# Reshaping a nanobody against ribosomal protein uL29

The starting design was a nanobody that sat against the helices of large ribosomal subunit protein uL29, from an Armatimonadota bacterium. All structures and binding outcomes here were computed predictions of the interface, with no experiments behind them.

Target sequence: MKPLKPEELRKLSLPELQQRLQQEMERLFQLRQNKAMRKLSDTASIRITRHNIARLHTIITEKQRAQKSA

Starting nanobody: QVQLQESGGGLVQAGGSLRLSCAASGNISIIVIMGWYRQAPGKERELVASILSVTTTNYADSVKGRFTISRDNAKNTVYLQMNSLKPEDTAVYYCAAATLRGFLRGPGGAEDYDYWGQGTQVTVSS

Co-folded model of the target and the binder:
């Protein structure tokens, strides 16, 4: 699993970004459950997913502000 | 400021069913996860079930197949349907809610939840 790149995310519409955010939150939810039952190999995936969620929130905020200014 | 109000607890025979409800009020738009914890006498509080969305839920192994968590967004209420109840299910059941910050905080478990109800007693007799 790889970090999401800001330049790729900025190409997406608000609905697409919100859908991706939901997917990343669902992934983090499942990763935490799997970590409790299994191996440490998922620790990096948890960190990357938390980072992706934070980045998605930032970019969603930027797009919302741009829409209000336009 | 979120307030959680549980209801539906009580006394039931083994093999029976109960449905718990948790109504949320206040600034509910900040809540991303809701769940149920339980605490039996002399034991630590443990997760029973949690819900992120209609399709994304988690259950403790001890309750899988018997308990179902669900959410009614129009009523801001989360339910726990408890079937095939056993005496070991006897506990105080707590409703809990987490914000995005709590969810992202990291370790999992009860520390992620920012808001808690007062608890409702469930007693299963043999």
């Amino acid at each position: 699993m790889k970090p999401l790149k800001p330049e790729e995310l900025r190409k997406l519409s608000l609905p697409e970004l919100q859908q991706r955010l939901q997917q990343e939150m669902e992934r983090l939810f499942q990763l935490r459950q799997n970590k409790a039952m299994r191996k440490l190999s998922d620790t990096a995936s948890i960190r990357i997913t938390r980072h992706n969620i934070a980045r998605l929130h930032t970019i969603i905020t930027e797009k919302q502000r741009a829409q209000k200014s336009a | 400021q979120v307030q959680l109000q549980e209801s539906g607890g009580g006394l039931v025979q083994a093999g029976g069913s109960l449905r718990l409800s948790c109504a949320a009020s206040g600034n509910i738009s900040i809540i991303v996860i809701m769940g149920w914890y339980r605490q039996a006498p002399g034991k630590e509080r443990e997760l029973v079930a949690s819900i992120l969305s209609v399709t994304t839920t988690n259950y403790a192994d001890s309750v899988k197949g018997r308990f179902t968590i669900s959410r009614d967004n129009a009523k801001n209420t989360v339910y726990l349907q408890m079937n095939s109840l056993k005496p070991e299910d006897t506990a105080v059941y707590y409703c809990a809610a987490a914000t995005l910050r709590g969810f992202l905080r990291g370790p999992g478990g009860a520390e992620d939840y920012d808001y808690w109800g007062q608890g409702t007693q469930v007693t299963v007799s043999s």

Residues are numbered sequentially along each chain, not by an antibody scheme.

The nanobody's I33 in CDR1 and S50, L52, T56 and N58 in CDR2 gathered around the target's F29 ring, while its V32, L52 and L100 met target M25. From CDR3, F103 covered both target residues, L104 lay against target R50 and I53, and D112 formed a salt bridge with target R32.

## 1. S50->N, L52->V and F103->V

All three original residues touched target F29. L52 also reached target M25 and E26, while F103 lay against target M25, L28 and R32 and hydrogen-bonded to that arginine through its backbone. The design came out behind the start in the prediction, with no reliable pose. The small valines may have left hydrophobic surface uncovered.

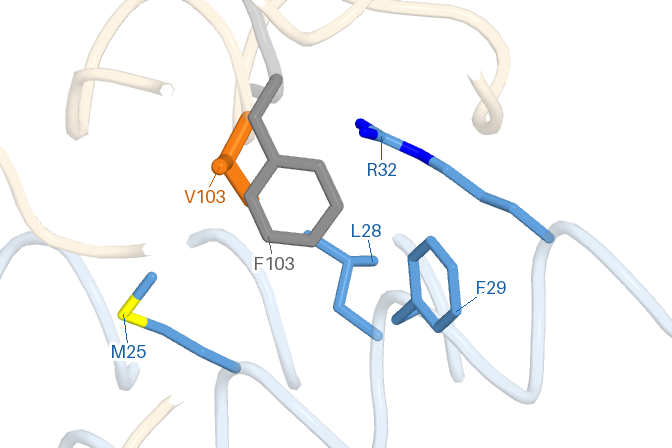
F103->V beside target M25, L28, F29 and R32, with the old side chain gray, the new one orange and target residues blue. The close-ups each come from a single predicted structure, whose polar contacts are dashed; only those that persist from model to model count as bonds in the text.

## 2. T55->F, L104->E and G106->L

L104 had rested on target R50 and I53, its backbone hydrogen-bonded to R50. G106 grazed target R32, and T55 had no lasting contact. Together the changes were expected to reduce affinity. The model could not place this nanobody confidently; lost leucine packing or a crowded loop could have been responsible.

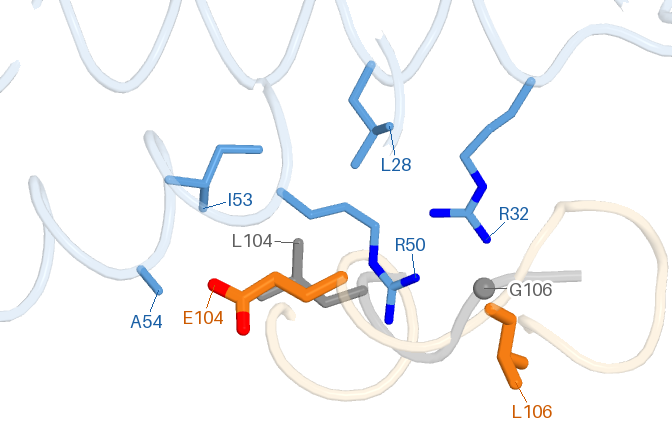
L104->E and G106->L near target R32, R50 and I53.

## 3. L52->I, L100->N and D112->Y

These changes altered L52 over target M25, E26 and F29, L100 against target M25 and H57, and the salt bridge to target R32. By the model, the result was less likely to bind than the start. Its pose was uncertain, but giving up both a hydrophobic contact and a charge pair was a plausible cost.

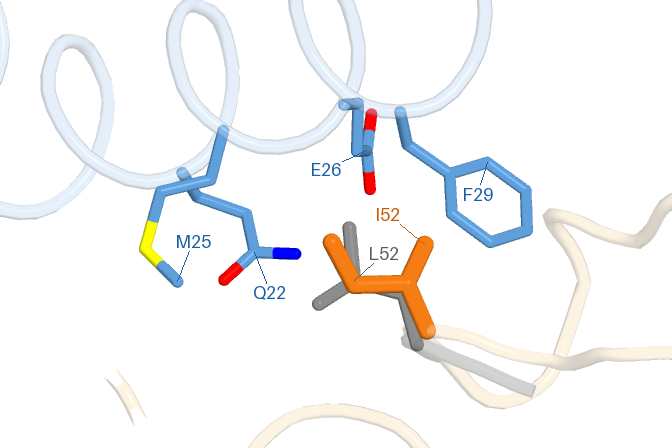
L52->I among target Q22, M25, E26 and F29.

## 4. I51->V, L52->E and F103->Y

I51 only brushed target F29, whereas L52 and F103 pressed on both M25 and F29. This design fell far behind in the prediction, and no dependable pose emerged. Glutamate would have brought a negative charge onto a hydrophobic patch beside target E26, though the other changes may have contributed.

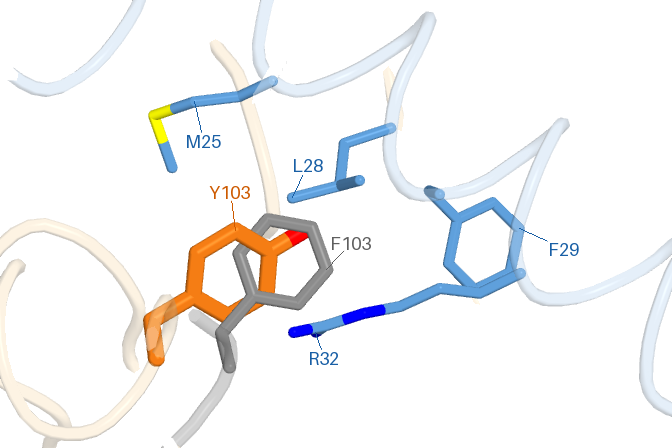
F103->Y with target M25, L28, F29 and R32.

## 5. L52->I, T56->D and D112->L

L52 and T56 had shared target E26 and F29, and D112 had paired with target R32. The model rated their replacements much less likely to bind, without settling on a pose. Aspartate might have repelled E26, and leucine could not have kept the salt bridge.

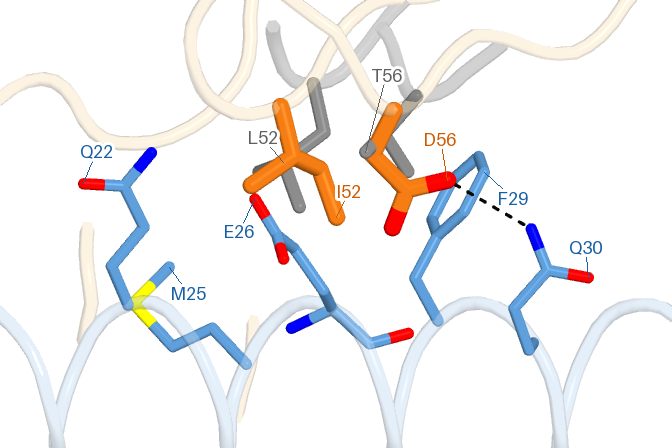
L52->I and T56->D near target M25, E26 and F29.

## 6. A110->P

A110, in CDR3, had no steady partner on the target. Swapping it for proline left predicted binding about level with the start, and the change was not kept. Proline made no regular contact either, and the loop seemed to tolerate its rigidity.

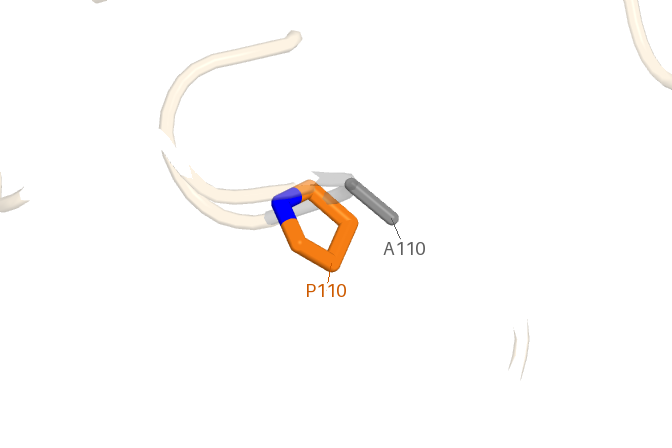
A110->P, with no target residue close enough to draw.

## 7. T55->I, T56->P and G106->A

Of these residues, only T56 was properly engaged, against target E26 and F29; G106 skimmed target R32. The combination was expected to reduce affinity, and its placement was unresolved. Proline restricts the backbone and lacks an amide hydrogen, so it may have distorted CDR2.

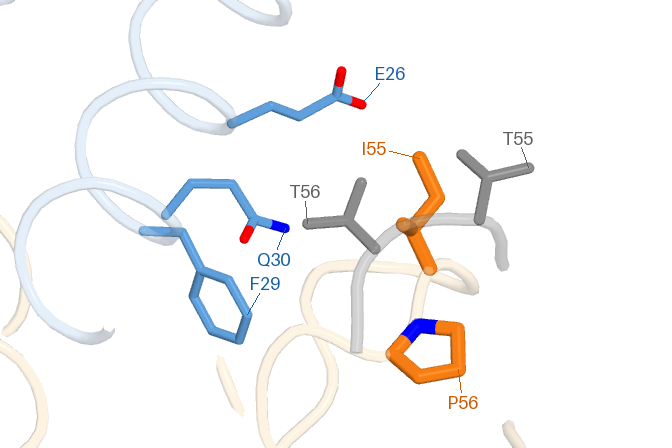
T56->P and T55->I laid onto the earlier design's pose, beside target E26, F29 and Q30.

## 8. I51->L, F103->E and R105->L

F103 had spanned target M25, L28, F29 and R32. I51 made only glancing contact with target F29, as R105 did with target R32 and R50. The prediction put this design behind the start. With no trustworthy pose, one likely explanation was that glutamate made a poor substitute for a ring on a largely nonpolar surface.

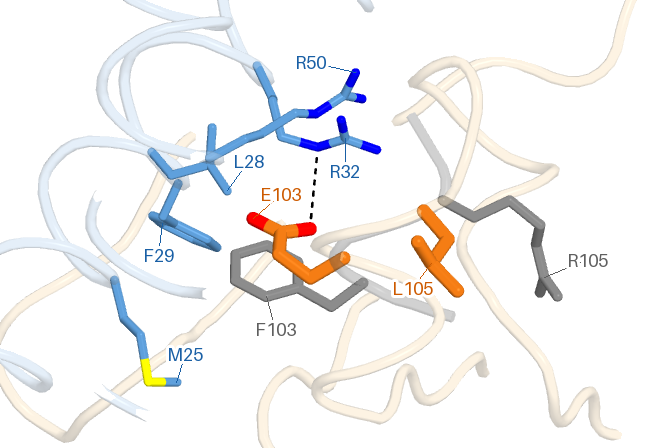
F103->E and R105->L with target M25, L28, F29, R32 and R50.

## 9. I33->V, S50->T and T57->S

I33 and S50 leaned on target F29, while T57 lightly touched target F29 and Q33. These conservative changes made little difference to expected affinity and were set aside. The new T50 still met F29, but V33 and S57 only grazed it, suggesting some tolerance around the ring.

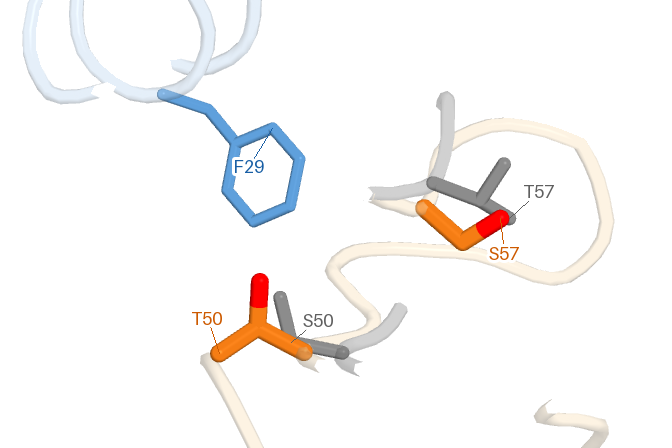
S50->T and T57->S around target F29.

## 10. R101->A

The nanobody's R101 sat in CDR3 without a consistent target contact. Trimming it to alanine produced a near tie in the prediction, so arginine stayed. Alanine found no partner either, and the long charged side chain apparently contributed little.

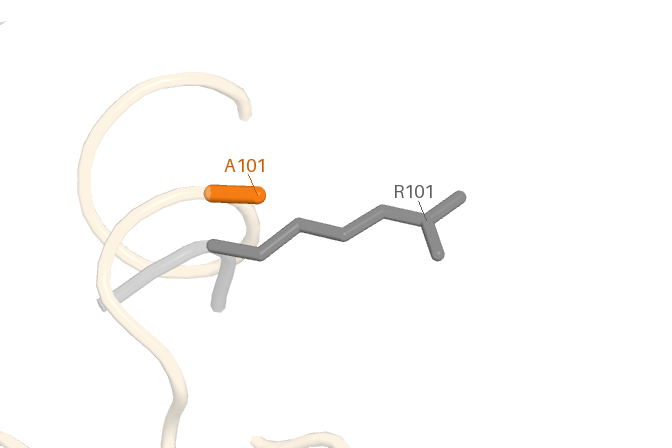
R101->A, with no target residue within drawing range.

## 11. I33->D, T57->I and F103->K

I33 and F103 both bore on target F29, with T57 at its fringe. The design came out far behind the start in the prediction and lacked a credible pose. Burying charged groups is costly, which probably made aspartate and lysine poor neighbors for that ring.

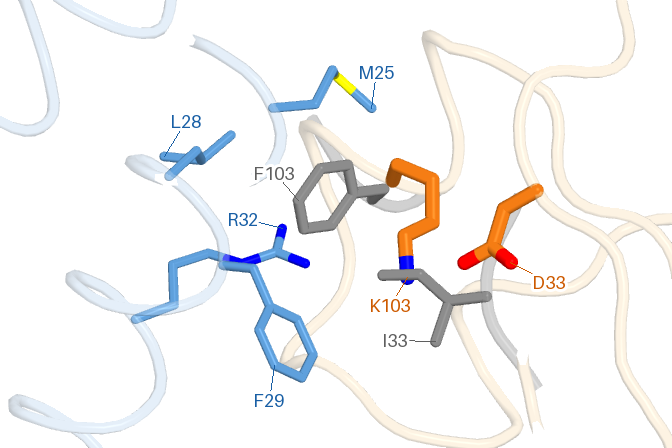
F103->K and I33->D beside target M25, L28, F29 and R32.

## 12. T56->I

T56 lay against target E26 and F29. With isoleucine there, the nanobody was about as likely to bind, by the model, and the start remained the best design so far. Isoleucine touched the same residues, so extra hydrophobicity seemed to offer nothing here.

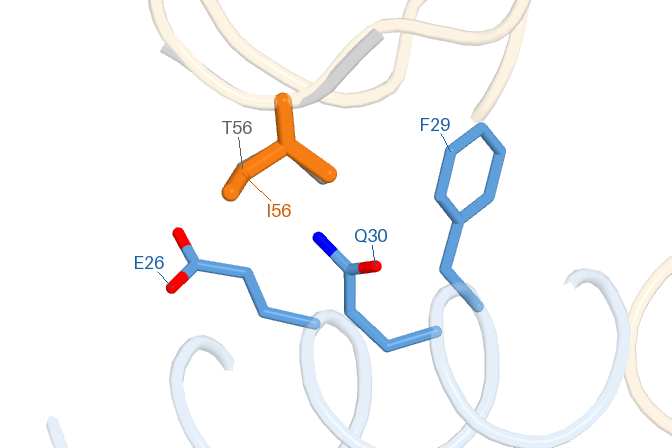
T56->I next to target E26, F29 and Q30.

## 13. T56->S, P107->M and G109->R

T56, on target E26 and F29, changed along with two CDR3 residues that had no stable contacts. This combination was expected to enhance affinity and became the best design so far.

S56 stayed against F29 and hydrogen-bonded to E26, which also gained a bond from the nanobody's unchanged S53. M107 settled against target R32, while R109 found no steady partner. Serine may have let CDR2 present its hydroxyls better, and methionine may have suited the nonpolar stem of arginine, but no change was tested alone.

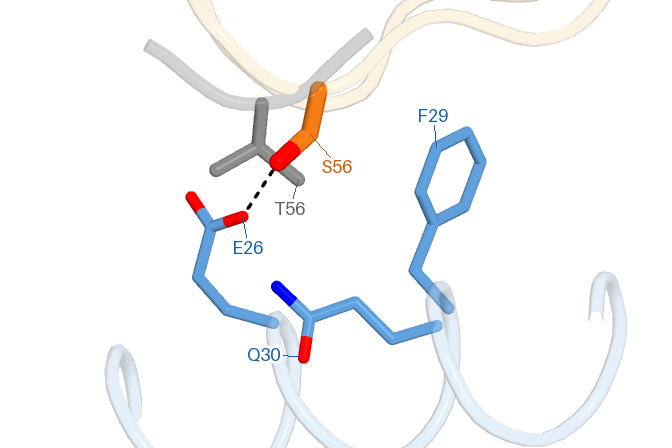
T56->S next to target E26, F29 and Q30.

## 14. G108->N

In design 13, G108 sat between the new CDR3 residues with no persistent target contact. Asparagine came out ahead in the prediction and was carried forward.

N108 did not engage the target itself, but neighboring M107 now reached target F29. Meanwhile N58 stopped packing against target Q33, and G106 lost a backbone hydrogen bond to target R32. Replacing flexible glycine perhaps favored a loop shape whose methionine contact outweighed those losses.

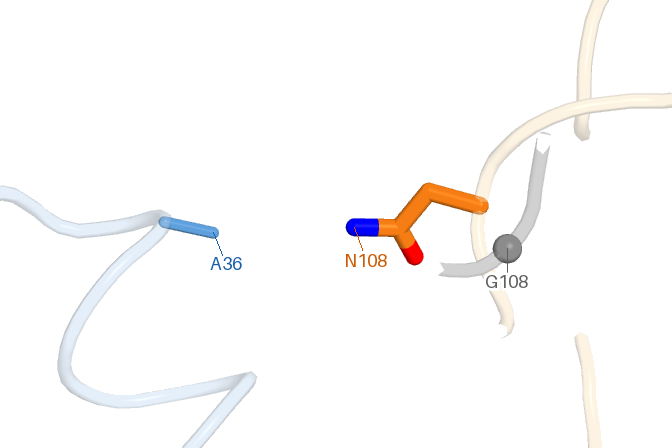
G108->N near target A36.

## 15. L104->E

In design 14, L104 rested on target R50 and I53, with backbone hydrogen bonds to target R32 and R50. Glutamate made the nanobody less likely to bind, by the model, so leucine was retained. E104 kept both bonds and the I53 contact but lost the packing against R50 and formed no salt bridge. Nonpolar fit seemed to matter more here than opposite charge.

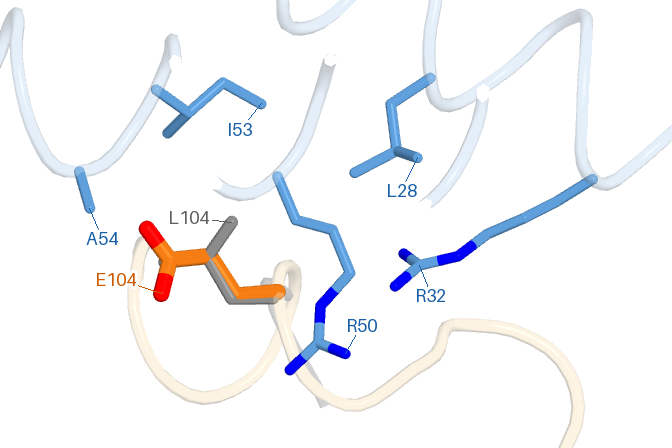
L104->E among target L28, R32, R50, I53 and A54.

## 16. V54->P, G102->S and A110->P

None of these nanobody residues, one in CDR2 and two in CDR3, held a steady target contact. The design moved ahead of design 14 in the prediction, and all three changes were kept. The new residues also lacked steady partners, although N58 regained its packing against target Q33. The contacts did not clearly explain the gain; stiffer loops were one possibility.

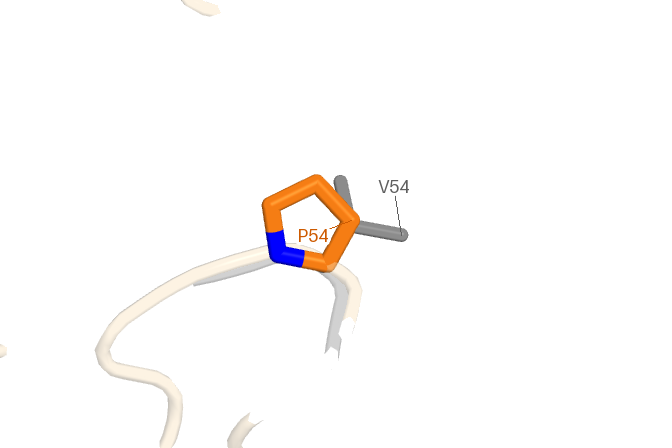
V54->P, with no target residue near enough to show.

## The final design

Design 16 was the best overall, far ahead of the start in the prediction, with a moderately confident modelled interface. It carried V54->P, T56->S, G102->S, P107->M, G108->N, G109->R and A110->P.

Final nanobody: QVQLQESGGGLVQAGGSLRLSCAASGNISIIVIMGWYRQAPGKERELVASILSPTSTNYADSVKGRFTISRDNAKNTVYLQMNSLKPEDTAVYYCAAATLRSFLRGMNRPEDYDYWGQGTQVTVSS

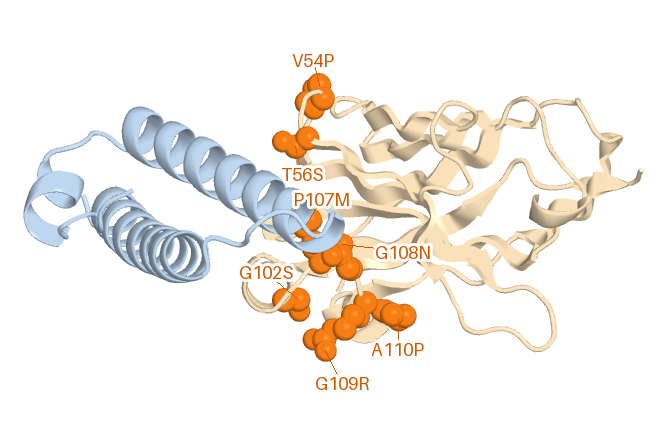
The final complex, with the target pale blue, the nanobody pale orange and side chains that differ from the start as orange spheres.

## What this target wants from a binder

The predictions favored hydrophobic cover over target M25, L28 and F29, supplied by the nanobody's V32, I33, L52, L100 and aromatic F103. They preferred leucine to glutamate at nanobody position 104, against target R50 and I53, and the best design added a flexible M107 across target F29 and R32.

Small polar side chains suited the rim: nanobody S53 hydrogen-bonded to target E26, N58 and the T57 backbone bonded to target Q33, and S56 rested on target F29. The original D112 salt bridge was not among the final contacts. Loop positions off the interface also mattered, as G108->N showed.

The main thing to avoid was charge in place of the hydrophobic contacts. Every design with a charged residue at nanobody position 33, 52, 103 or 104 fell behind in the prediction, as did every design that replaced L52 or F103, although only L104->E was tested alone. The predictions favored keeping that core intact and adjusting the loops around it.